Student: The target is the RNA polymerase sigma24 factor from Streptomycetaceae.

Target sequence: MTTTSGATDAARRAEFDAFYLAGSQRMTGVIYALTGNLADAEDAVQEAYSRAWGRWAALTAAGDPTGWVRVVARRIAVGNWRRARNRMRAHFRHGEPAPTPAISPDHVALVAALRKLSAGRREAIVLFHLCDLTGAEAAAELGISEGALRTRLTRAREDLQHHLGESARVDSTRKETART

Starting minibinder: MKTKREKDEEKLLKIFDEARFISSKLWEKYSEELVTNDKVFEEIFEKLFAEFAEKVNAAGLLSEKLLEAYREIFLEVFEEFRKYYREIREEEEQ

Modelled complex:
Amino acid sequence: MTTTSGATDAARRAEFDAFYLAGSQRMTGVIYALTGNLADAEDAVQEAYSRAWGRWAALTAAGDPTGWVRVVARRIAVGNWRRARNRMRAHFRHGEPAPTPAISPDHVALVAALRKLSAGRREAIVLFHLCDLTGAEAAAELGISEGALRTRLTRAREDLQHHLGESARVDSTRKETART
Amino acid sequence: MKTKREKDEEKLLKIFDEARFISSKLWEKYSEELVTNDKVFEEIFEKLFAEFAEKVNAAGLLSEKLLEAYREIFLEVFEEFRKYYREIREEEEQ
């Protein structure tokens, strides 16, 4: 952790705290849409913001601390490190393998449908539609051309609509049955 | 007041969190090779895990049984990363 003078440190900390409070909930929602697991999203976002504090001066000078946090949180969330950490802790405590818990999507139909997409299509949808990035910005973050992004978004939207349509039909059938 | 077990657990998890950070850097730098070349995948994985295991052992926290369990956990995470980057790569090739 890098420190400076006391007054400058307090101002810098207040600026970071405001940044965290303004953005962390939305960032958690973005990462949740990618992972399908709220606890994993919360952990990834918290870690990403912790790293942002360590680089706060550089991030504000570069002008896009939100984008930096998003990229870092997305990378943390890929590996399911929270589950791995918990399994290691369980082995340490008991010397026995922890059972792998069944992980299911939340009850939110959109998130469940997103999990059915390939990783590339899911990220394209989330970056472009949920994060409101331009096509150029989303393509740059994904490391692909704008043309490739447009094609991926078209396919991703079709897949997503299909999966949401299936989820809606199942929900309607259950609701009609319960009403009778 | 933390117990010895709680202090040891914190130490283990700190070492794990460091390995997590190193792993994400390795995947950022070598994702294409890690996806496409089994020898590179094995070499990078074994180096990462060996460094983790060495630190845990130096802290007095490693047994042969734990070593096997921890290696399996790390390998599963490395395979999840490989699947993710493979899916990204395959989408671009269409």

Tutor: All the structures and binding outcomes here come from computation, and none is a measurement.

Student: The first candidate is Ile73Asp + Glu90Ala. Binder Ile73 rests against the target's Ala84, Arg87 and Met88, while Glu90 has no lasting contact. What happens?

Tutor: The pair is predicted to be helpful and is carried forward. Asp73 makes a salt bridge with target Arg87 and a hydrogen bond to His91, and the Ala90 backbone hydrogen-bonds to target Arg152. Either substitution could account for the gain.

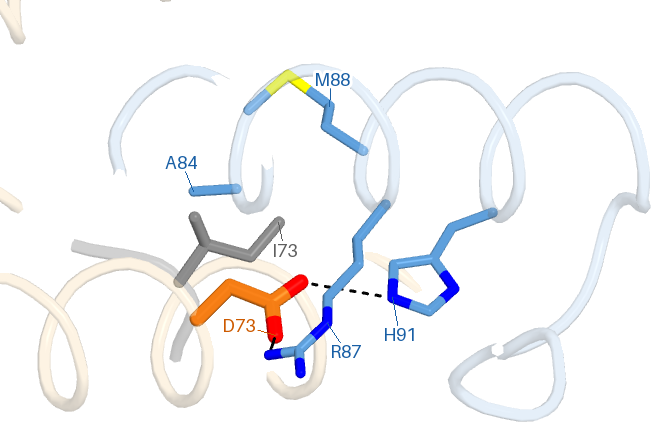
Ile73Asp beside Ala84, Arg87, Met88 and His91, with the old side chain gray, the new one orange and target residues blue. Only one of the repeated predictions is pictured each time, with dashes for its possible hydrogen bonds; some don't hold up in repeat predictions, and the text doesn't count them.

Student: What about Leu12Tyr + Leu66Tyr? Leu12 touches target Met88 and Phe92, and Leu66 touches target His91, Glu96 and Pro97.

Tutor: This is predicted to be very harmful compared with the best design so far. Tyr12 keeps only Met88 and Tyr66 only His91, while binder Phe52 and Ala69 lose their contacts. The larger rings may disturb the fit.

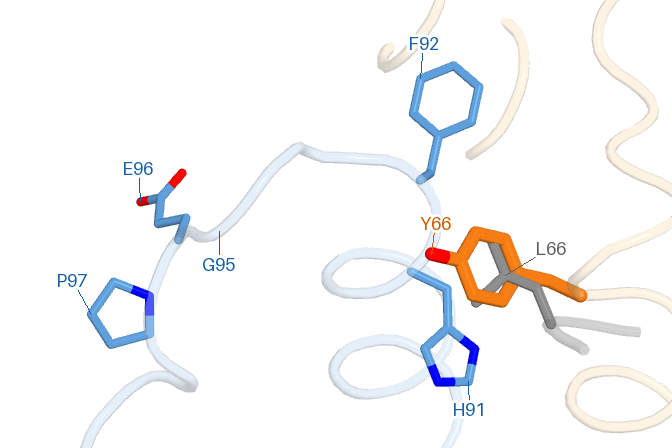
Leu66Tyr near target His91, Phe92, Glu96 and Pro97.

Student: Next is Asp73Ile + Phe74Tyr. Asp73 has its links to target Arg87 and His91, and Phe74 lies against target Trp81 and Met88.

Tutor: Together they are predicted to be helpful, and both stay. Ile73 again covers target Ala84, Arg87 and Met88, whereas Tyr74 only grazes Met88. Hydrophobic packing may suit this patch, though the two effects cannot be separated. The Asp73 salt bridge appears dispensable.

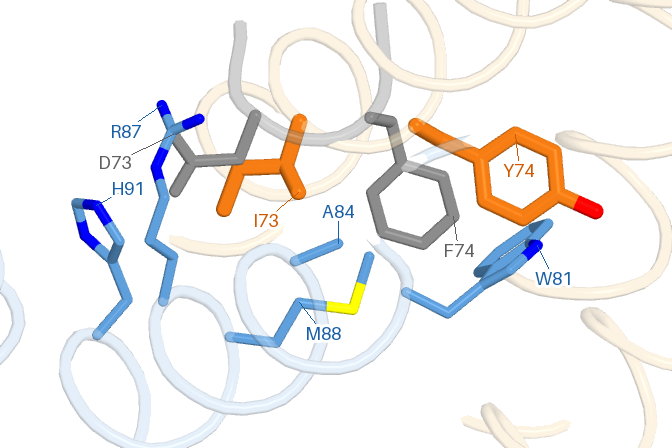
Asp73Ile + Phe74Tyr with target Trp81, Ala84, Arg87, Met88 and His91.

Student: How does Phe16Gln + Phe81Lys fare? In the first helix, Phe16 meets target Trp81, Ala84, Arg85 and Met88. In the third, binder Phe81 meets target Val78 and Trp81.

Tutor: It is predicted to be severely harmful, with no reliable bound structure. Polar side chains probably cannot replace the aromatic cover around target Trp81, and the lysine adds positive charge near an arginine-rich surface.

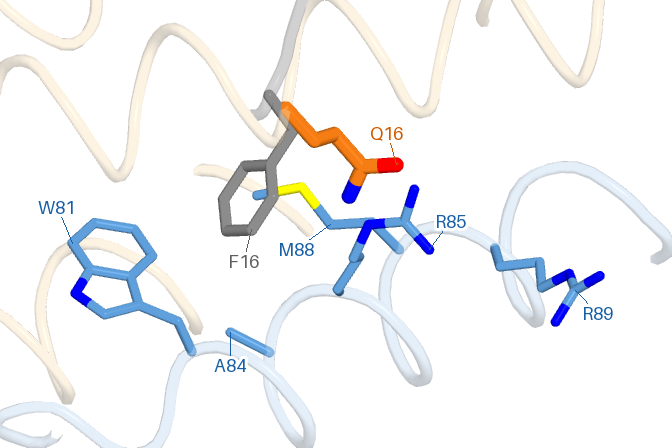
Phe16Gln placed on the earlier design's pose, near target Trp81, Ala84, Arg85 and Met88.

Student: And Phe21Asp + Phe81Tyr? Phe21 leans on target Arg51, and Phe81 on target Val78 and Trp81.

Tutor: The combination is predicted to be harmless but no real advance, so it is not kept. Asp21 forms a salt bridge with target Arg51 but sits near the like-charged Glu47. Tyr81 preserves the ring contacts and adds hydrogen bonds to target Trp81 and the Arg75 backbone. Gains and costs may cancel.

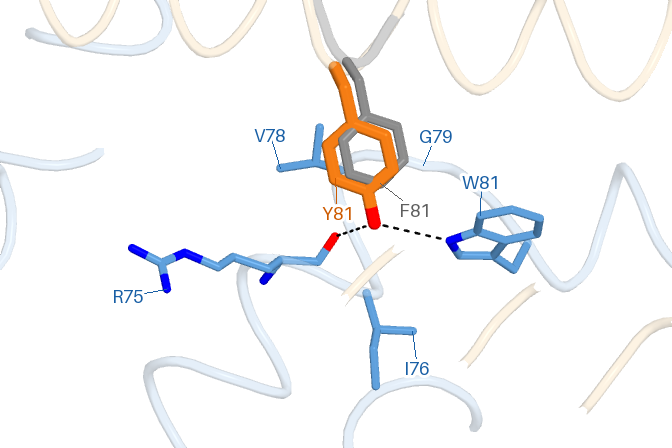
Phe81Tyr among target Arg75, Val78, Gly79 and Trp81.

Student: Consider Leu13Ile + Glu92Met. Leu13 lies along target Arg85 and Arg89. Glu92, in the binder's tail, touches target Thr151 and forms salt bridges with Arg121 and Arg152.

Tutor: The modelled complex becomes uncertain, and the pair is predicted to be very harmful. Methionine cannot form those salt bridges, and isoleucine's branching may fit the helix less well. Either could be responsible.

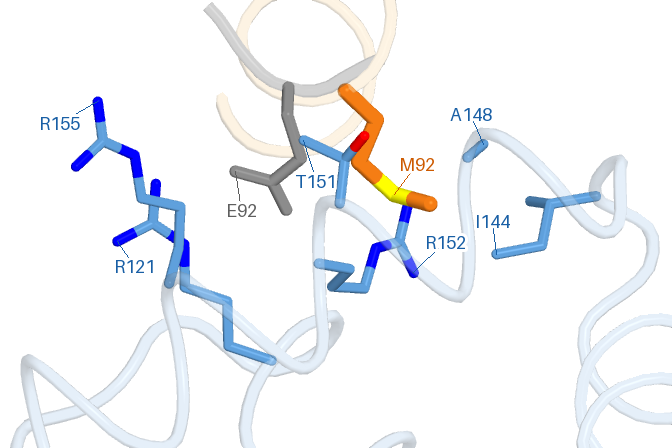
Glu92Met placed on the earlier design's pose, near target Arg121, Thr151 and Arg152.

Student: What does Tyr70Asp do alone? Tyr70, in the third helix, sits against target Met88 and hydrogen-bonds to its backbone.

Tutor: It is predicted to be harmful. Asp70 still touches Met88, but the hydrogen bond is gone. A short, charged side chain probably lacks both the reach and the nonpolar surface of tyrosine.

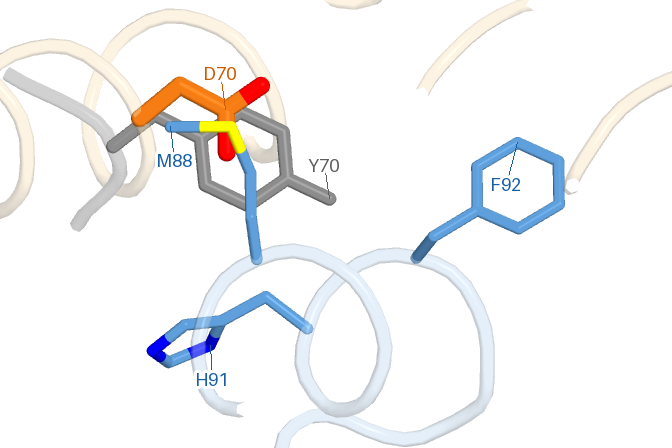
Tyr70Asp beside target Met88, His91 and Phe92.

Student: And Leu61Ser? Leu61 is in a binder loop and touches target Phe92.

Tutor: That substitution is predicted to be helpful, and it joins the best design so far. Ser61 has no persistent contact with the target, so the contacts do not explain the gain. Serine might simply suit the loop better.

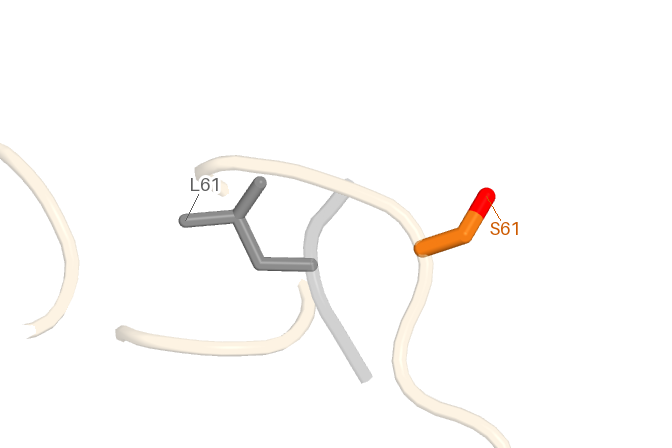
Leu61Ser with the old binder laid onto the new pose and no target residue close enough to draw.

Student: What about Tyr70Val, at the tyrosine that touches and hydrogen-bonds to target Met88?

Tutor: Valine is predicted to be highly harmful, leaving no dependable docking arrangement. Both a short acid and a short hydrophobe do worse here, which suggests that tyrosine's size, its hydroxyl or both matter.

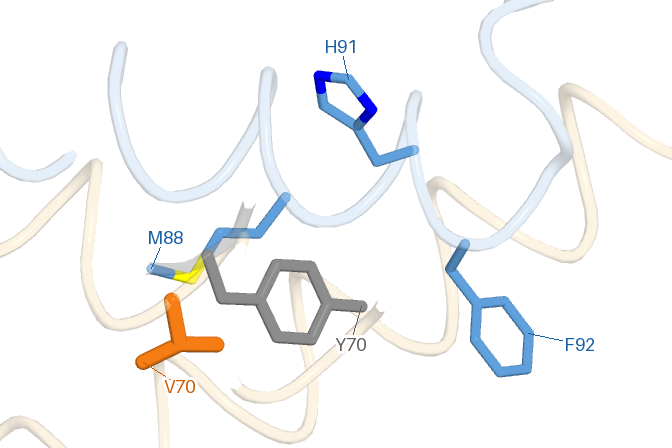
Tyr70Val placed on the earlier design's pose, near target Met88, His91 and Phe92.

Student: Then comes Glu92Ala, at the glutamate paired with target Arg121 and Arg152.

Tutor: On its own, this is predicted to be very harmful. Ala92 just brushes target Ile144 and Arg152, and the Ala90 backbone loses its hydrogen bond. Binder Glu91 picks up contacts with target Ser118, Gly120 and Arg121, but they do not compensate. The Glu92 salt bridges probably anchor the tail.

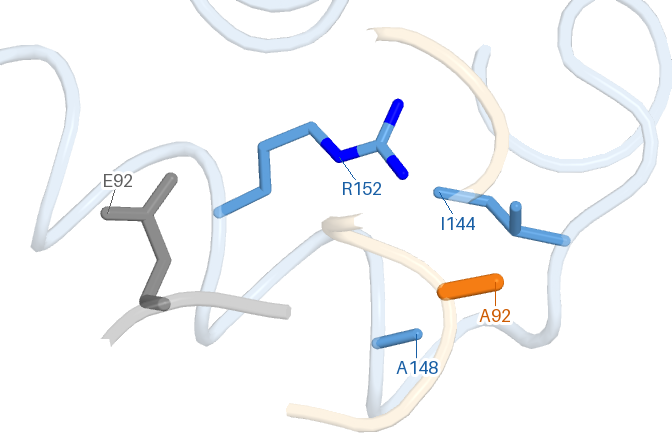
Glu92Ala with the old binder laid onto the new pose, near target Ile144, Ala148 and Arg152.

Student: How about Glu28Phe + Glu87Ile? Glu28 touches target Arg75. Glu87 touches target Ser118 and Ala119 and hydrogen-bonds to the Ala119 backbone.

Tutor: They are predicted to be strongly harmful. Phe28 stays against Arg75, but Ile87 hardly reaches target Ala119 and Gly120 and cannot make the hydrogen bond. Binder Ile88 and Ala90 lose contacts too, so the end of the third helix may loosen. Removing negative charge could also contribute.

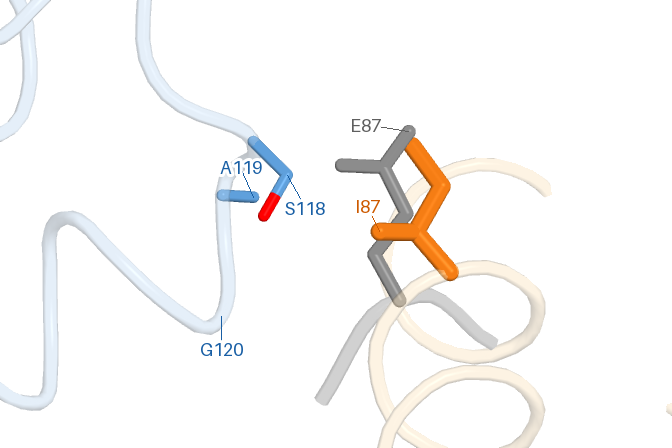
Glu87Ile beside target Ser118, Ala119 and Gly120.

Student: What happens with Arg5Ile + Glu28Arg? Arg5 lies on target Phe92 and hydrogen-bonds to its backbone, and Glu28 is beside target Arg75.

Tutor: This candidate is predicted to be much more harmful than a minor setback would be: it falls far behind. Ile5 scarcely contacts Phe92, and Arg28 puts a positive charge next to Arg75. Lost hydrogen bonding and charge repulsion are both plausible causes.

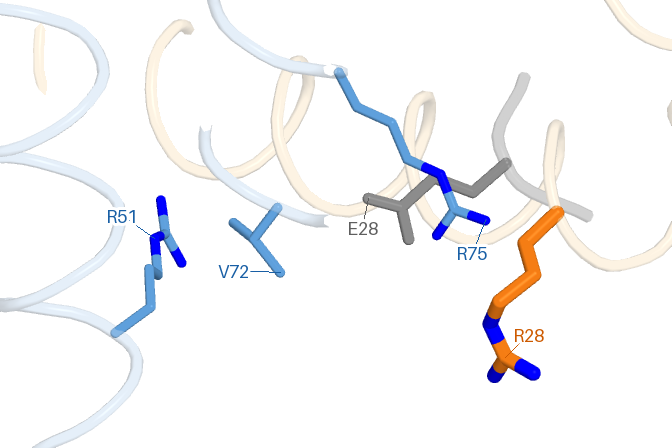
Glu28Arg near target Arg51, Val72 and Arg75.

Student: And Glu76Ala? Glu76, in the third helix, forms a salt bridge with target Arg87.

Tutor: That single substitution is predicted to be severely harmful, and the binder's placement becomes unreliable. Alanine generally suits helices, so the lost charge pairing is the likelier explanation.

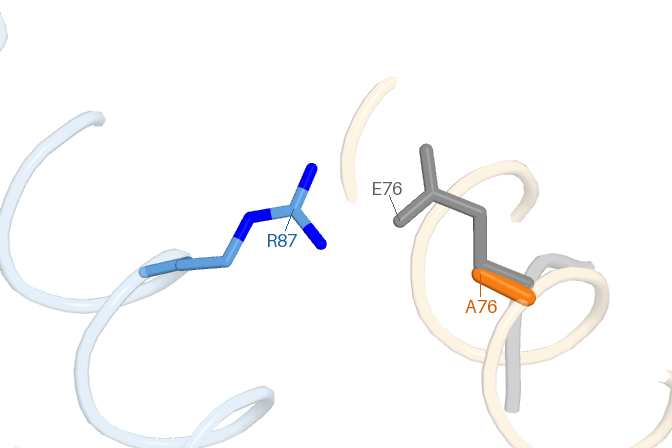
Glu76Ala placed on the earlier design's pose, beside target Arg87.

Student: Next is Phe21Trp + Glu92Arg. Phe21 rests on target Arg51, and Glu92 pairs with target Arg121 and Arg152.

Tutor: No convincing complex emerges, and the pair is predicted to be very harmful. Arg92 would face positive charges, which fits the apparent need for glutamate there. The effect of the bulkier Trp21 cannot be judged separately.

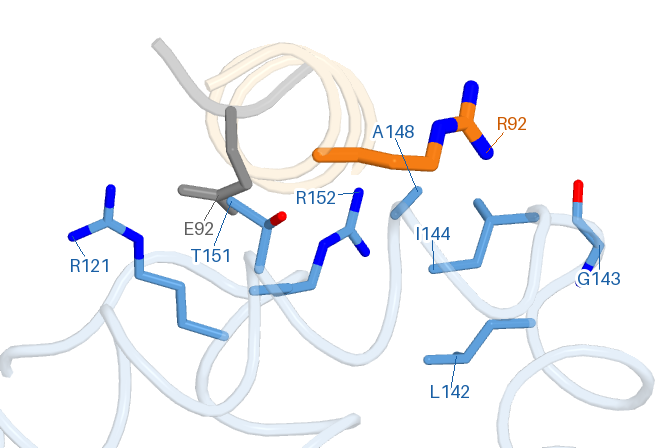
Glu92Arg placed on the earlier design's pose, near target Arg121, Thr151 and Arg152.

Student: What of Leu13Gln + Val77Thr? Leu13 contacts target Arg85 and Arg89, and Val77 contacts target Gly79 and Trp81.

Tutor: These are predicted to be highly harmful, with no trustworthy binding geometry. Threonine resembles valine in shape but brings a hydroxyl toward the tryptophan ring. Position 13 may need leucine's particular nonpolar shape, although neither replacement there appears alone.

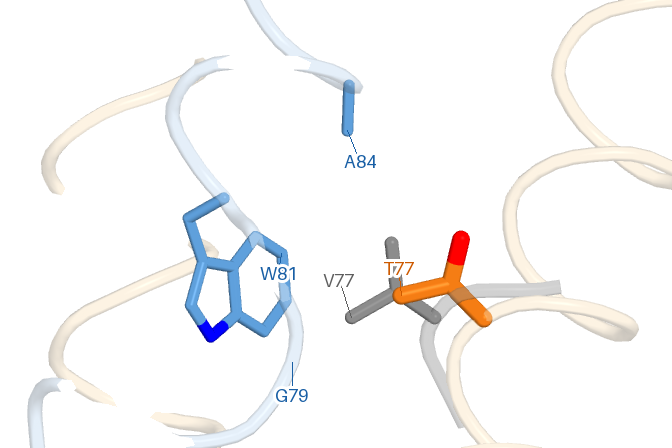
Val77Thr placed on the earlier design's pose, near target Gly79, Trp81 and Ala84.

Student: And Ile88Ala + Glu92Asp? Ile88 touches target Glu123, and its backbone hydrogen-bonds to target Arg152. Glu92 bridges target Arg121 and Arg152.

Tutor: Although the charge is preserved, this is predicted to be very harmful, and the bound position is unresolved. Aspartate may be too short to span the arginines, or alanine may give up needed packing.

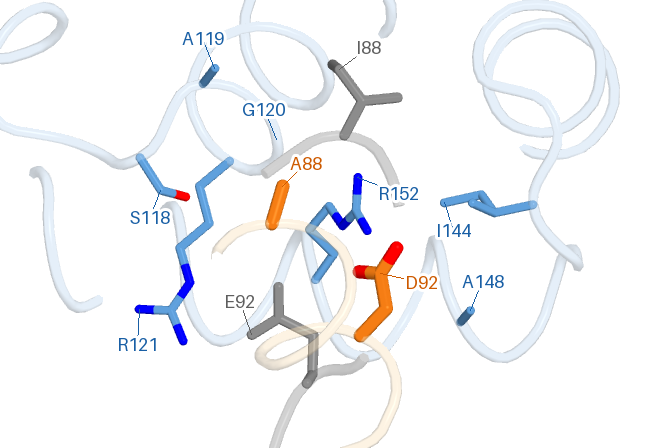
Ile88Ala + Glu92Asp placed on the earlier design's pose, near target Ala119, Arg121 and Arg152.

Student: How does Phe21Pro + Glu28Lys do? Both positions are in the first helix, with Phe21 against target Arg51 and Glu28 against target Arg75.

Tutor: It is predicted to be severely harmful and yields no credible complex. Proline tends to break helices, and lysine would be expected to repel Arg75. Either might be enough.

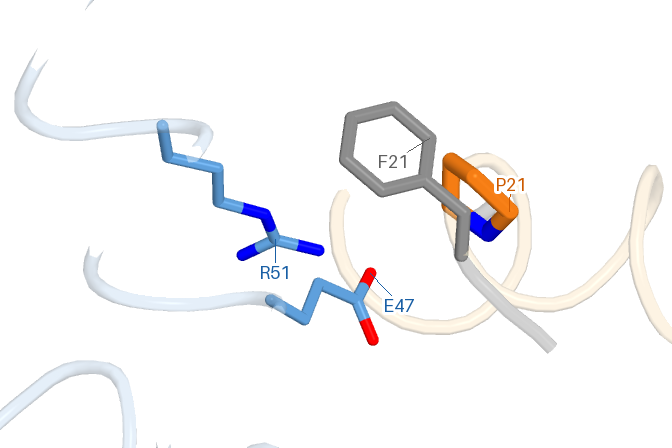
Phe21Pro placed on the earlier design's pose, near target Glu47 and Arg51.

Student: Which design is best overall?

Tutor: The one carrying Leu61Ser + Phe74Tyr + Glu90Ala, with Ile73 restored. It is predicted to bind far better than the starting design, with a confidently modelled interface.

Its sequence: MKTKREKDEEKLLKIFDEARFISSKLWEKYSEELVTNDKVFEEIFEKLFAEFAEKVNAAGSLSEKLLEAYREIYLEVFEEFRKYYREIRAEEEQ

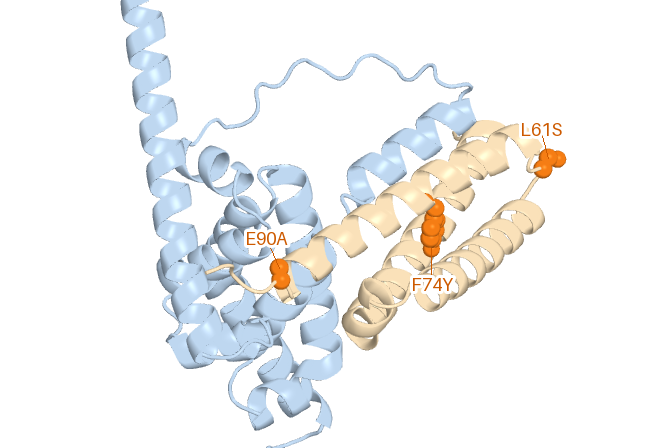
The whole final complex, with the target pale blue, the binder pale orange and side chains that differ from the start as orange spheres.

Student: What does this target want from a binder?

Tutor: The predictions favor a nonpolar center flanked by acidic side chains. Binder Phe16, Ile73, Val77 and Phe81 cover the target's stretch from Val78 to Met88, with Leu12 on Phe92 and Leu13 along Arg85 and Arg89. Tyr70 offers a ring and a hydrogen bond to target Met88. Around them, binder Glu76 pairs with Arg87, Glu92 with Arg121 and Arg152, and Glu87 hydrogen-bonds to the Ala119 backbone.

The clearest evidence is for keeping Tyr70, Glu76 and Glu92, and for serine over leucine at loop position 61, since each is changed alone. Paired substitutions suggest, less firmly, that tyrosine is tolerated at binder position 81 and aspartate at 21. They also argue against positive charges facing the target's arginines, polar replacements for Phe16 and Val77, larger rings at 12 and 66, and proline in the first helix.